Biochemist: The target is a DUF4177 domain-containing protein from a Chloroflexota bacterium: MVLRRFAAKEAITLAAWEYKIAYVDFRGRISSEGVEFIRQQGEHRTSFATRYLSTLGQDGWELAAVHPLIRTESSYFILKRPATEAKKEG

The starting antibody Fv, numbered sequentially along each chain, is: VH: QVQLKQSGPGLVQPSQSLSITCTVSGFTSDDYTDHWVRQSPGKGLEWLGVILWLGSTDYNTPFTSRLSINKDNSKSQVFFKMNSLQSNDTAIYYCARLQLPEPEYGTYWGQGTLVTVSA VL: DILLTQSPVILSVSPGERVSFSCRASQSVSNYLHWYQQRTNGSPRLLIKYATTLMDGIPSRFSGSGSGTDFTLSINSVESEDIADYYCQQDKNPRLTFGAGTKLELK

The two are predicted to dock like this:
């Protein structure tokens, strides 16, 4: 009982987050940090967006928000994941 | 089949307004955007502007003060209006869908409307 | 705006010859470069999308190559029906631009 209590205290850390923003234009083209994610031949734009998000998900990214840009009918995807230091401690 | 059909006047007086209606048929999706392009001997193919599905527009810089593109999705119609025409606006005006490389969509052009601005 | 420069202005060839059309972009357009054919009194017709992909119904004698800033359209054996103007167009930028065109004519 006592050892469990001490081990729990050692693990207490505040979560820190790493963020990524992707731009999705009105045509469904996706870019992030100056790099365009390339659509495969014949790939429907929703399958493409799914593949993008799933690829990032394999690297720990979670979609946190979608921010619509009404004037250009485009959006930002805002993704987050635990920071490497916080992730290793958690 | 997919068709873009254009209507509007062929002869326009200087300083008058040009109005062209593009009627779109044969489409089953709202994945397209509608562009306007004109063609003249002096400037070739010149992009004028676009209207997106929700009605957002973008106009080429020289035309921002006199160009208006609108649409009525319930009638599958796109409306082009340009004010203050001069003789150098004489051209063939096209409505077109110039993007969408997805397998079920292609690029489609109207038949063109020859607009002559008399001197 | 992205400027597209086509050369030459006119290509005069005999039937059966191979011909190539050049298009250069003022900045990289990746593969977002498309080729159109326009016959006399016709509307533009999309031949090649994304630099290299032949549209359905376009004869296999047409091909496209290039990426970035330098692009080529080729016809490996010109036929009389290929007499037309040829344009490149980019949509890397949502504000579309066209090349000035190359006229193909028979000798």
């Amino acid at each position: 009982m006592v050892l469990r209590r001490f081990a729990a205290k050692e693990a207490i850390t505040l979560a820190a987050w790493e963020y990524k923003i992707a731009y999705v234009d009105f045509r469904g083209r996706i870019s992030s940090e100056g790099v365009e994610f390339i659509r495969q031949q014949g790939e429907h734009r929703t399958s493409f967006a799914t593949r993008y998000l799933s690829t990032l998900g394999q690297d720990g990214w979670e979609l946190a928000a979608v921010h619509p840009l009404i004037r250009t009918e485009s959006s930002y995807f805002i993704l987050k994941r635990p920071a490497t230091e916080a992730k290793k401690e958690g | 089949q997919v068709q873009l059909k254009q209507s509007g006047p062929g002869l326009v007086q200087p300083s008058q307004s040009l109005s062209i209606t593009c009627t779109v048929s044969g489409f089953t999706s709202d994945d397209y955007t509608d562009h306007w392009v004109r063609q003249s001997p002096g400037k070739g193919l010149e992009w004028l502007g676009v209207i997106l599905w929700l009605g957002s527009t973008d106009y080429n810089t020289p035309f921002t003060s006199r160009l208006s593109i609108n649409k009525d999705n319930s009638k599958s119609q796109v409306f082009f209006k340009m004010n203050s025409l001069q003789s150098n606006d004489t051209a063939i005006y096209y409505c077109a869908r110039l993007q969408l490389p997805e397998p079920e969509y292609g690029t489609y052009w109207g038949q063109g409307t020859l607009v002559t601005v008399s001197a | 705006d992205i400027l597209l420069t086509q050369s030459p202005v006119i290509l005069s060839v005999s039937p059966g010859e191979r011909v190539s059309f050049s298009c250069r972009a003022s900045q990289s357009v990746s593969n977002y470069l498309h080729w159109y054919q326009q016959r006399t009194n016709g509307s533009p017709r999309l031949l090649i999308k994304y630099a290299t992909t032949l549209m359905d119904g376009i004869p296999s004698r047409f091909s496209g190559s290039g990426s970035g800033t330098d692009f080529t359209l080729s016809i490996n054996s010109v036929e009389s029906e290929d007499i037309a103007d040829y344009y490149c167009q980019q949509d890397k930028n949502p504000r579309l631009t066209f090349g000035a065109g190359t006229k193909l004519e028979l000798k």

Structural biologist: All structures and binding effects here are computed, not measured in a laboratory.

Biochemist: What does heavy E104Y with light D91W do?

Structural biologist: That design is predicted to bind far worse. Light D91, in CDR-L3, forms a salt bridge with target R29, while heavy E104, in CDR-H3, only grazes target H44. Swapping both acids for aromatics leaves no reliable pose. Losing the bridge may matter, but the two effects can't be separated.

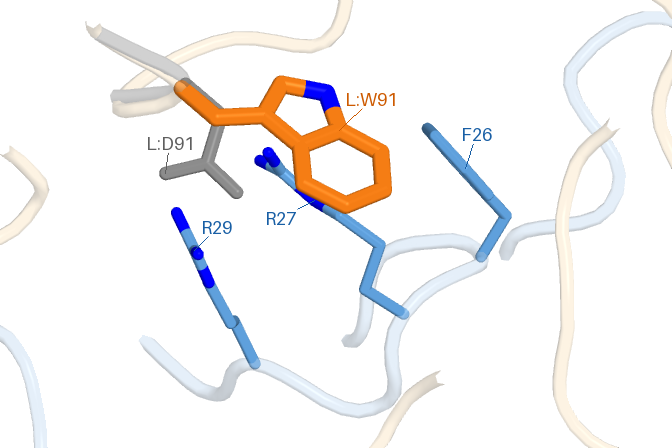
Light D91W on the earlier pose near target F26, R27 and R29, with the old side chain gray, the new orange and the target blue. Only one of the repeated predictions is pictured each time, with dashes for its possible hydrogen bonds; some don't hold up in repeat predictions, and the text doesn't count them.

Biochemist: And heavy P103A, in CDR-H3?

Structural biologist: It is a far better predicted binder and becomes the best design so far. Proline rests against target G42, whereas alanine just brushes target R39. The pose shifts: heavy D31 gains a salt bridge to target R39, and heavy L52 and W53 meet target T72 and R45, though a few contacts elsewhere go. Removing proline's rigid ring may let the loop settle differently.

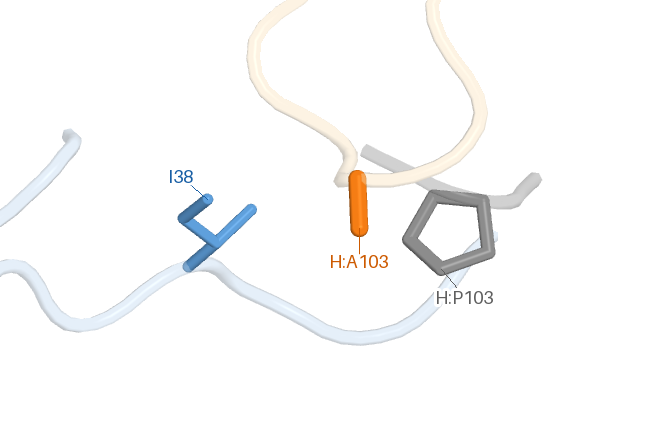
Heavy P103A near target I38, with the old binder laid onto the new pose.

Biochemist: Keeping that alanine, what about heavy G55L?

Structural biologist: It is predicted to be harmless, with no gain, so glycine stays. Either residue at this CDR-H2 position hydrogen-bonds to target E73 through its backbone, which probably explains the tolerance.

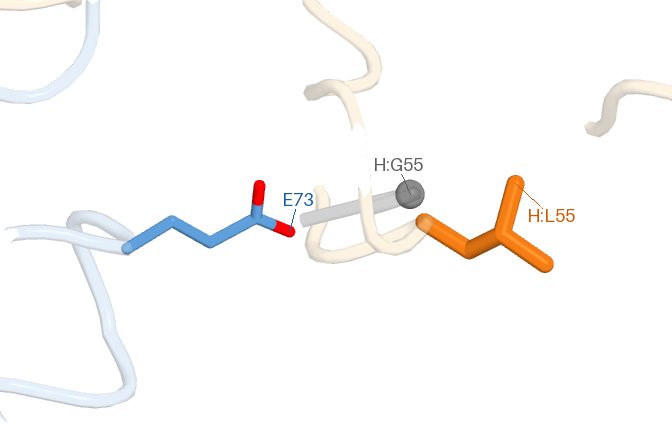
Heavy G55L beside target E73.

Biochemist: Suppose the acid is shortened, with heavy E104D?

Structural biologist: Predicted binding is about the same. Aspartate turns a glancing contact with target Q41 into a hydrogen bond, but that brings no evident benefit and isn't kept.

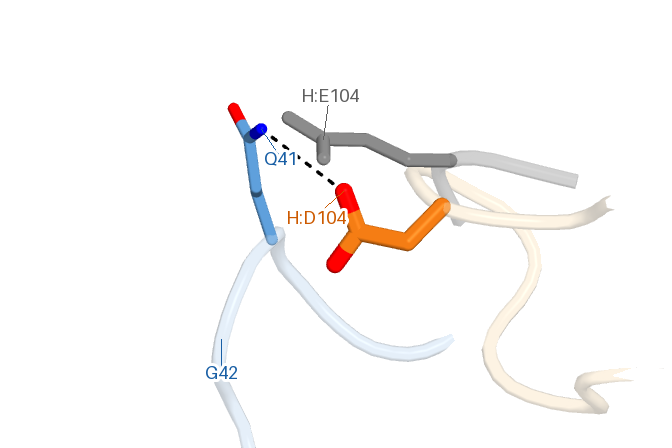
Heavy E104D near target Q41 and G42, with the old binder laid onto the new pose.

Biochemist: How does heavy W53F fare?

Structural biologist: It is expected to be a much weaker binder. This CDR-H2 tryptophan lies against target H44 and R45, and its backbone bonds to target E73. Phenylalanine yields no dependable pose, perhaps because its smaller ring covers too little of that surface.

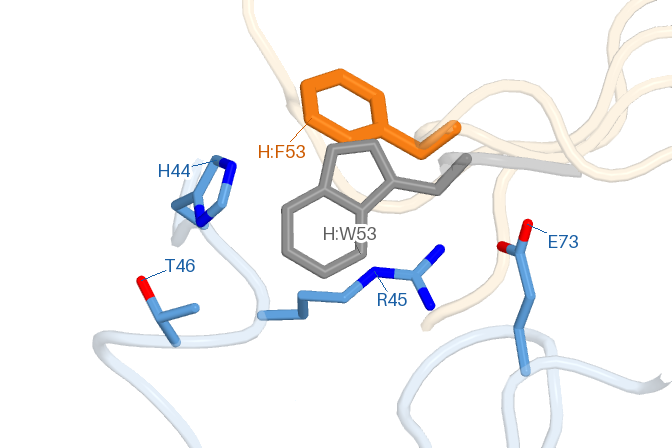
Heavy W53F on the earlier pose, near target H44, R45 and E73.

Biochemist: What about heavy E104Y with light P94E?

Structural biologist: The pair is predicted to be very harmful. Tyrosine merely trades a faint contact with target Q41 for one with G42. In CDR-L3, proline sits against target F26, which glutamate hardly reaches. A charge may suit that aromatic ring poorly, though the tyrosine could also be responsible.

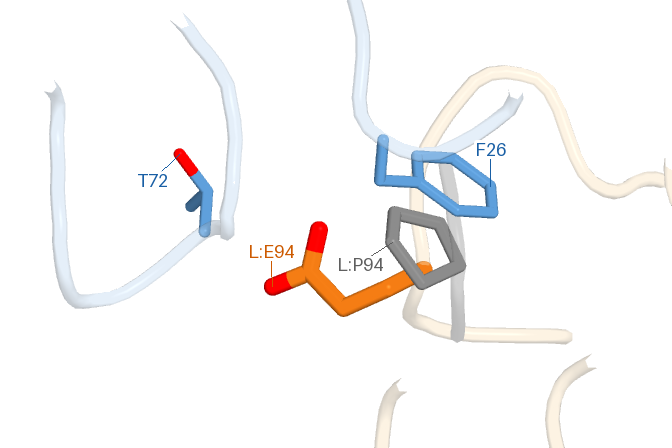
Light P94E near target F26 and T72.

Biochemist: And light K92M, in the same loop?

Structural biologist: Predicted binding is essentially unchanged, so lysine stays. Both side chains only skim target F26 and R27, and a new contact between light Y50 and target R29 makes no apparent difference.

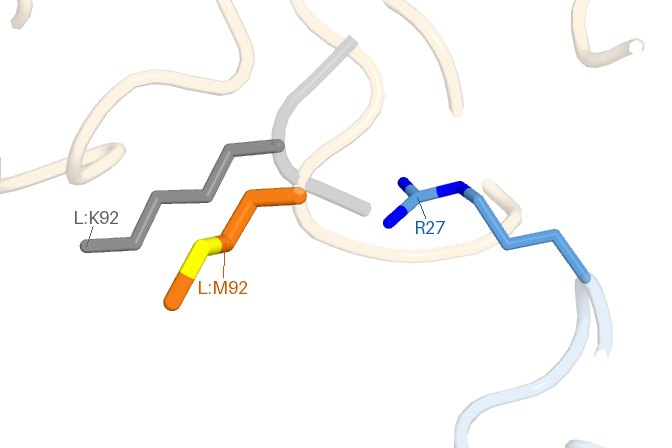
Light K92M beside target R27.

Biochemist: What happens with heavy P101N and light Y32F?

Structural biologist: This is predicted to bind better and becomes the best design so far. In CDR-H3, asparagine keeps proline's contact with target R39 and adds hydrogen bonds to the backbone of target Q40 and E43. In CDR-L1, phenylalanine gives up tyrosine's bond to target E36 but lies against both target R27 and R29. An amide plausibly suits exposed loop backbone, although neither mutation is seen alone.

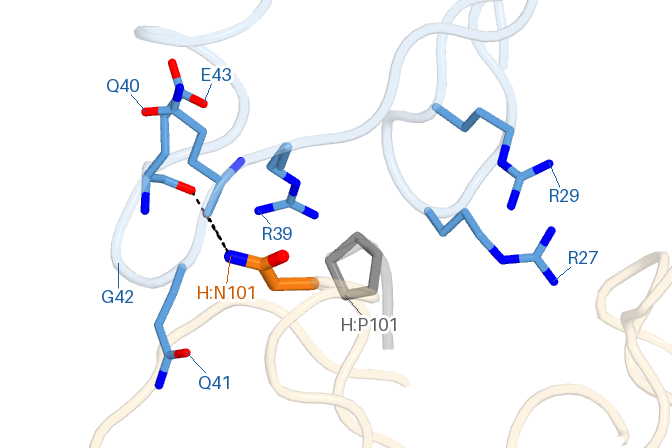
Heavy P101N with target R39, Q40 and E43 among its neighbors.

Biochemist: From there, heavy L52T/L100Q?

Structural biologist: That is a far poorer predicted binder. Heavy L52 nestles against target T72 and E73, and heavy L100, in CDR-H3, against target F26 and R27. Threonine barely reaches E73, and glutamine instead makes a backbone bond to target R39. Heavy W53 and L54 also lose their bonds to E73. Nonpolar bulk seems to matter at one or both sites.

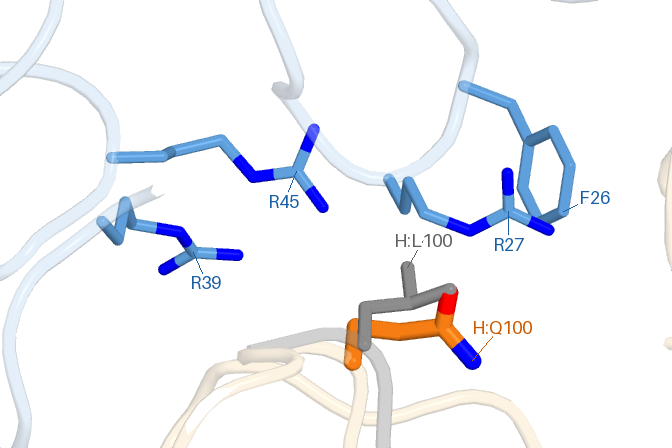
Heavy L100Q near target F26, R27 and R39.

Biochemist: What does light D91S do alone?

Structural biologist: It is predicted to bind worse. In the current pose, aspartate forms a salt bridge with target R27. Serine keeps the backbone hydrogen bond, and light K92 adds another, yet these apparently can't replace the charge pairing.

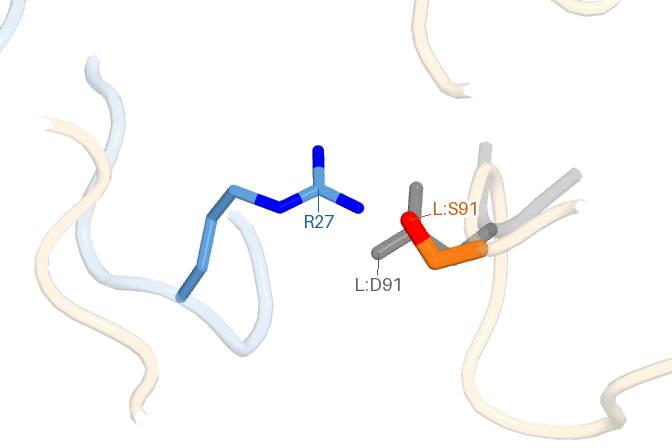
Light D91S beside target R27.

Biochemist: And heavy S56D with light N93P?

Structural biologist: The design is expected to be a far weaker binder, with no trustworthy pose. Heavy S56, in CDR-H2, hydrogen-bonds to target E73 and the backbone of target I70, so aspartate there might repel E73. Light N93 scarcely meets target F26, but proline could distort CDR-L3.

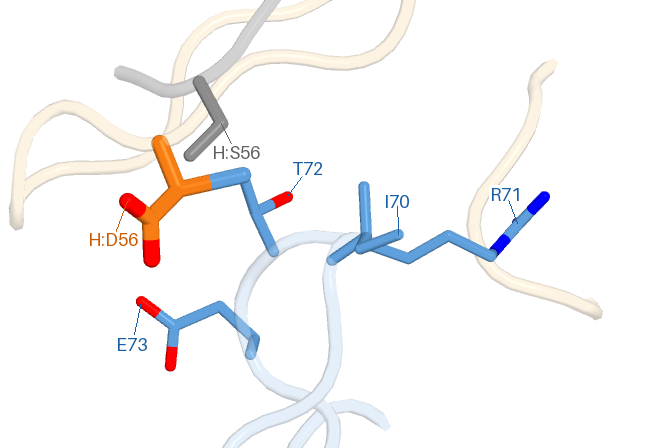
Heavy S56D near target I70, R71, T72 and E73.

Biochemist: How about heavy E104S with light P94T?

Structural biologist: Together they are predicted to be helpful, making this the best design so far. Serine keeps glutamate's bond to the backbone of target G42 while dropping its contact with Q41, and threonine preserves the packing on target F26. Heavy D30 gains a salt bridge to target R39 and heavy A103 meets target Q40, though heavy W53 leaves target R45. The benefit may come from that resettling, and can't be assigned to either mutation.

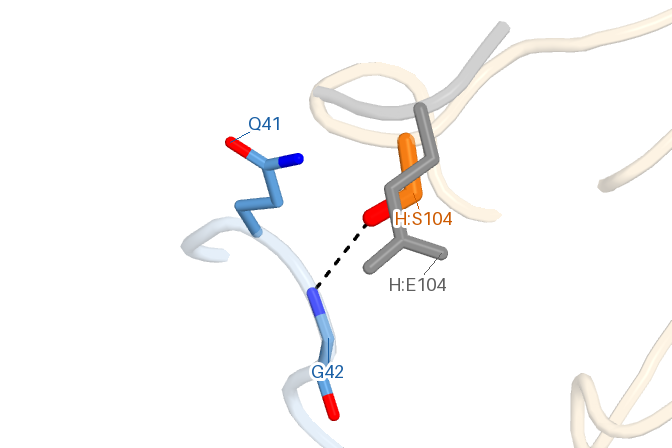
Heavy E104S near target Q41 and G42.

Biochemist: Building on that, heavy E102D and light K92D?

Structural biologist: Predicted binding is far worse. The shorter CDR-H3 acid still pairs with target R29 and touches I38, but loses its packing on target R27. Light position 92 stays peripheral, and heavy D30 loses its bridge to target R39. Shorter reach or the charge reversal could be responsible.

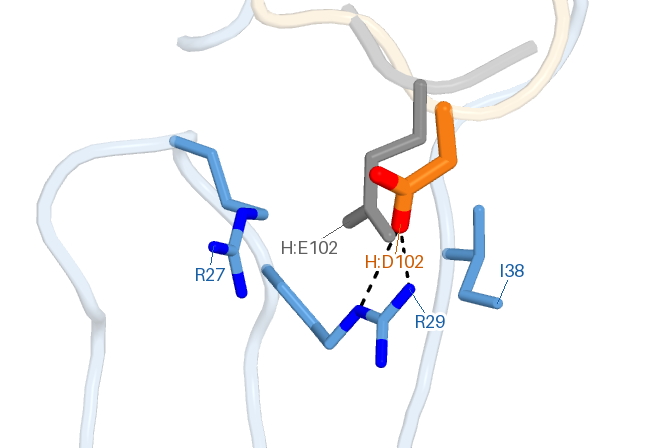
Heavy E102D near target R27, R29 and I38.

Biochemist: What about heavy L52Q with light F32W?

Structural biologist: It is a much poorer predicted binder. Glutamine bonds to the backbone of target R71 but loses leucine's contact with target T72, and the heavy D30 bridge goes again. Tryptophan touches the same target arginines as phenylalanine. Suspicion falls on replacing leucine, though the larger ring isn't cleared.

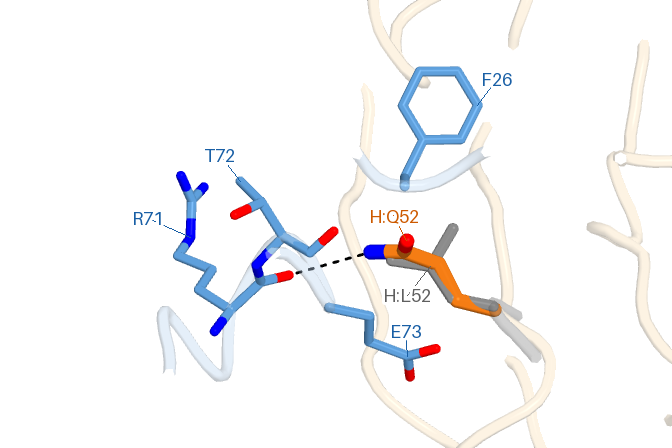
Heavy L52Q near target R71, T72 and E73.

Biochemist: And heavy D31N/G55I?

Structural biologist: That is predicted to be very harmful, and no convincing pose emerges. Heavy D31, in CDR-H1, bridges target R39 and R45, which neutral asparagine can't do. Leucine's tolerance at heavy 55 points toward the lost charge, but isoleucine branches nearer the backbone and may strain it.

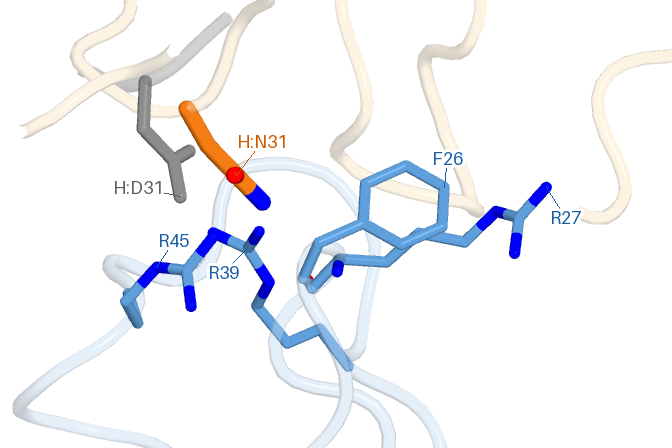
Heavy D31N on the earlier pose, near target R39 and R45.

Biochemist: What does heavy D30N/L54N do?

Structural biologist: It is predicted to bind much worse. Heavy D30, in CDR-H1, engages target R39, H44 and R45, whereas asparagine holds no lasting contact. At heavy 54, leucine's packing and backbone bond with target E73 fade to a light touch, and heavy W53 loses its bond there too. Both loops appear to loosen.

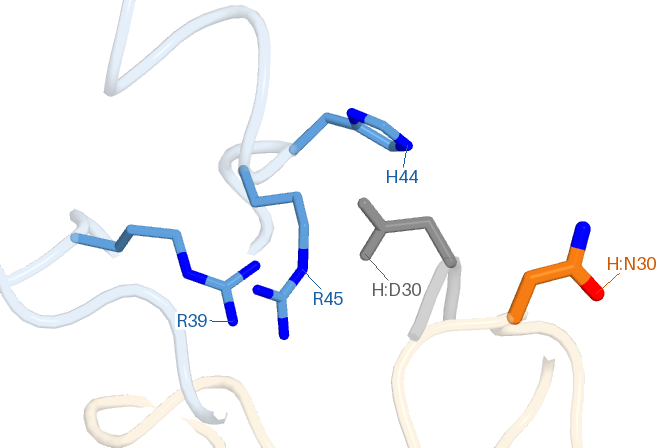
Heavy D30N near target R39, H44 and R45.

Biochemist: And heavy N101Y?

Structural biologist: It is expected to be a far weaker binder. Tyrosine touches more of the target loop, including Q41 and G42, but the bond to target E43 goes. Heavy D30, E102 and A103 lose contacts with target R39, R27 and Q40, respectively. The bulky ring probably displaces its neighbors.

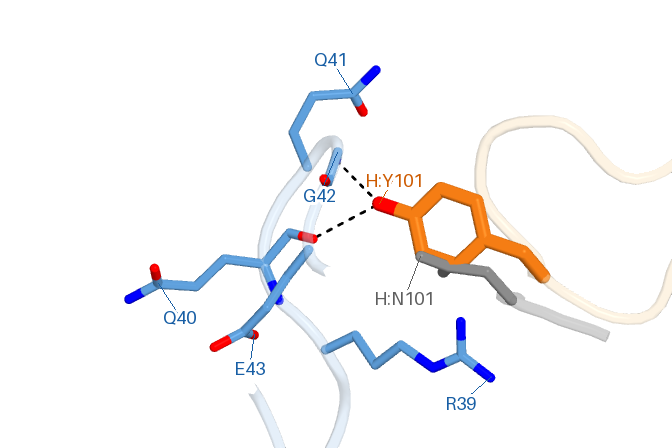
Heavy N101Y beside the target loop from R39 to E43.

Biochemist: What about heavy D30A/L54N?

Structural biologist: This is predicted to bind far worse, without a reliable pose. Alanine can't pair with target R39, and asparagine again replaces the leucine against target E73. Since both heavy D30 variants include L54N, the acid's own contribution remains uncertain.

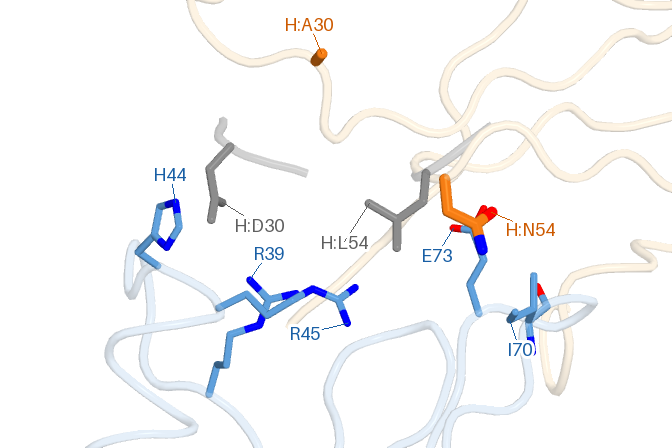
Heavy D30A/L54N on the earlier pose, near target R39, H44, R45 and E73.

Biochemist: Which design is best overall?

Structural biologist: The one carrying heavy P101N/P103A/E104S and light Y32F/P94T. It has a confidently modelled interface and is predicted to bind far better than the start: VH: QVQLKQSGPGLVQPSQSLSITCTVSGFTSDDYTDHWVRQSPGKGLEWLGVILWLGSTDYNTPFTSRLSINKDNSKSQVFFKMNSLQSNDTAIYYCARLQLNEASYGTYWGQGTLVTVSA VL: DILLTQSPVILSVSPGERVSFSCRASQSVSNFLHWYQQRTNGSPRLLIKYATTLMDGIPSRFSGSGSGTDFTLSINSVESEDIADYYCQQDKNTRLTFGAGTKLELK

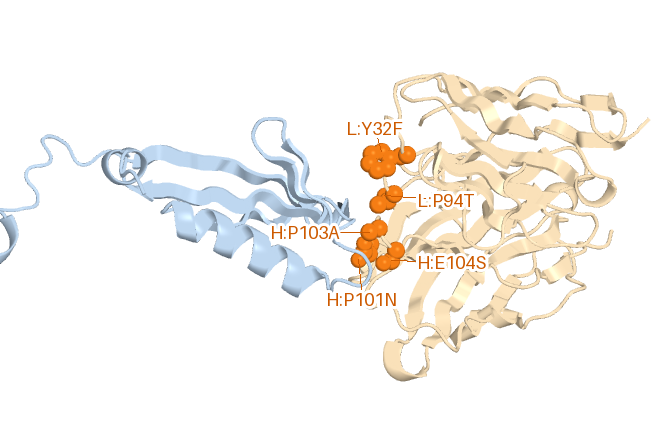
The final complex, with the target pale blue, the binder pale orange and mutated side chains as orange spheres.

Biochemist: So what does this target want from a binder?

Structural biologist: The predictions favor acids facing its arginines: heavy D30 and D31 at target R39 and R45, heavy E102 at target R29, and light D91 at target R27. Only the last is shown to matter by a single mutation. Along the target's R39 to E43 loop, they favor compact residues: asparagine at heavy 101, alanine at 103 and serine at 104.

Around target E73, they favor CDR-H2 backbone hydrogen bonds, with leucines at heavy 52 and 54, tryptophan at 53 and serine at 56. Heavy L100 and light F32 and T94 supply uncharged packing over target F26, R27 and R29.

They argue against shrinking heavy W53, putting a bulky ring at heavy 101 or neutralizing light D91. Less certainly, since the mutations come in pairs, they disfavor making the leucines polar or placing an acid beside target E73 or F26.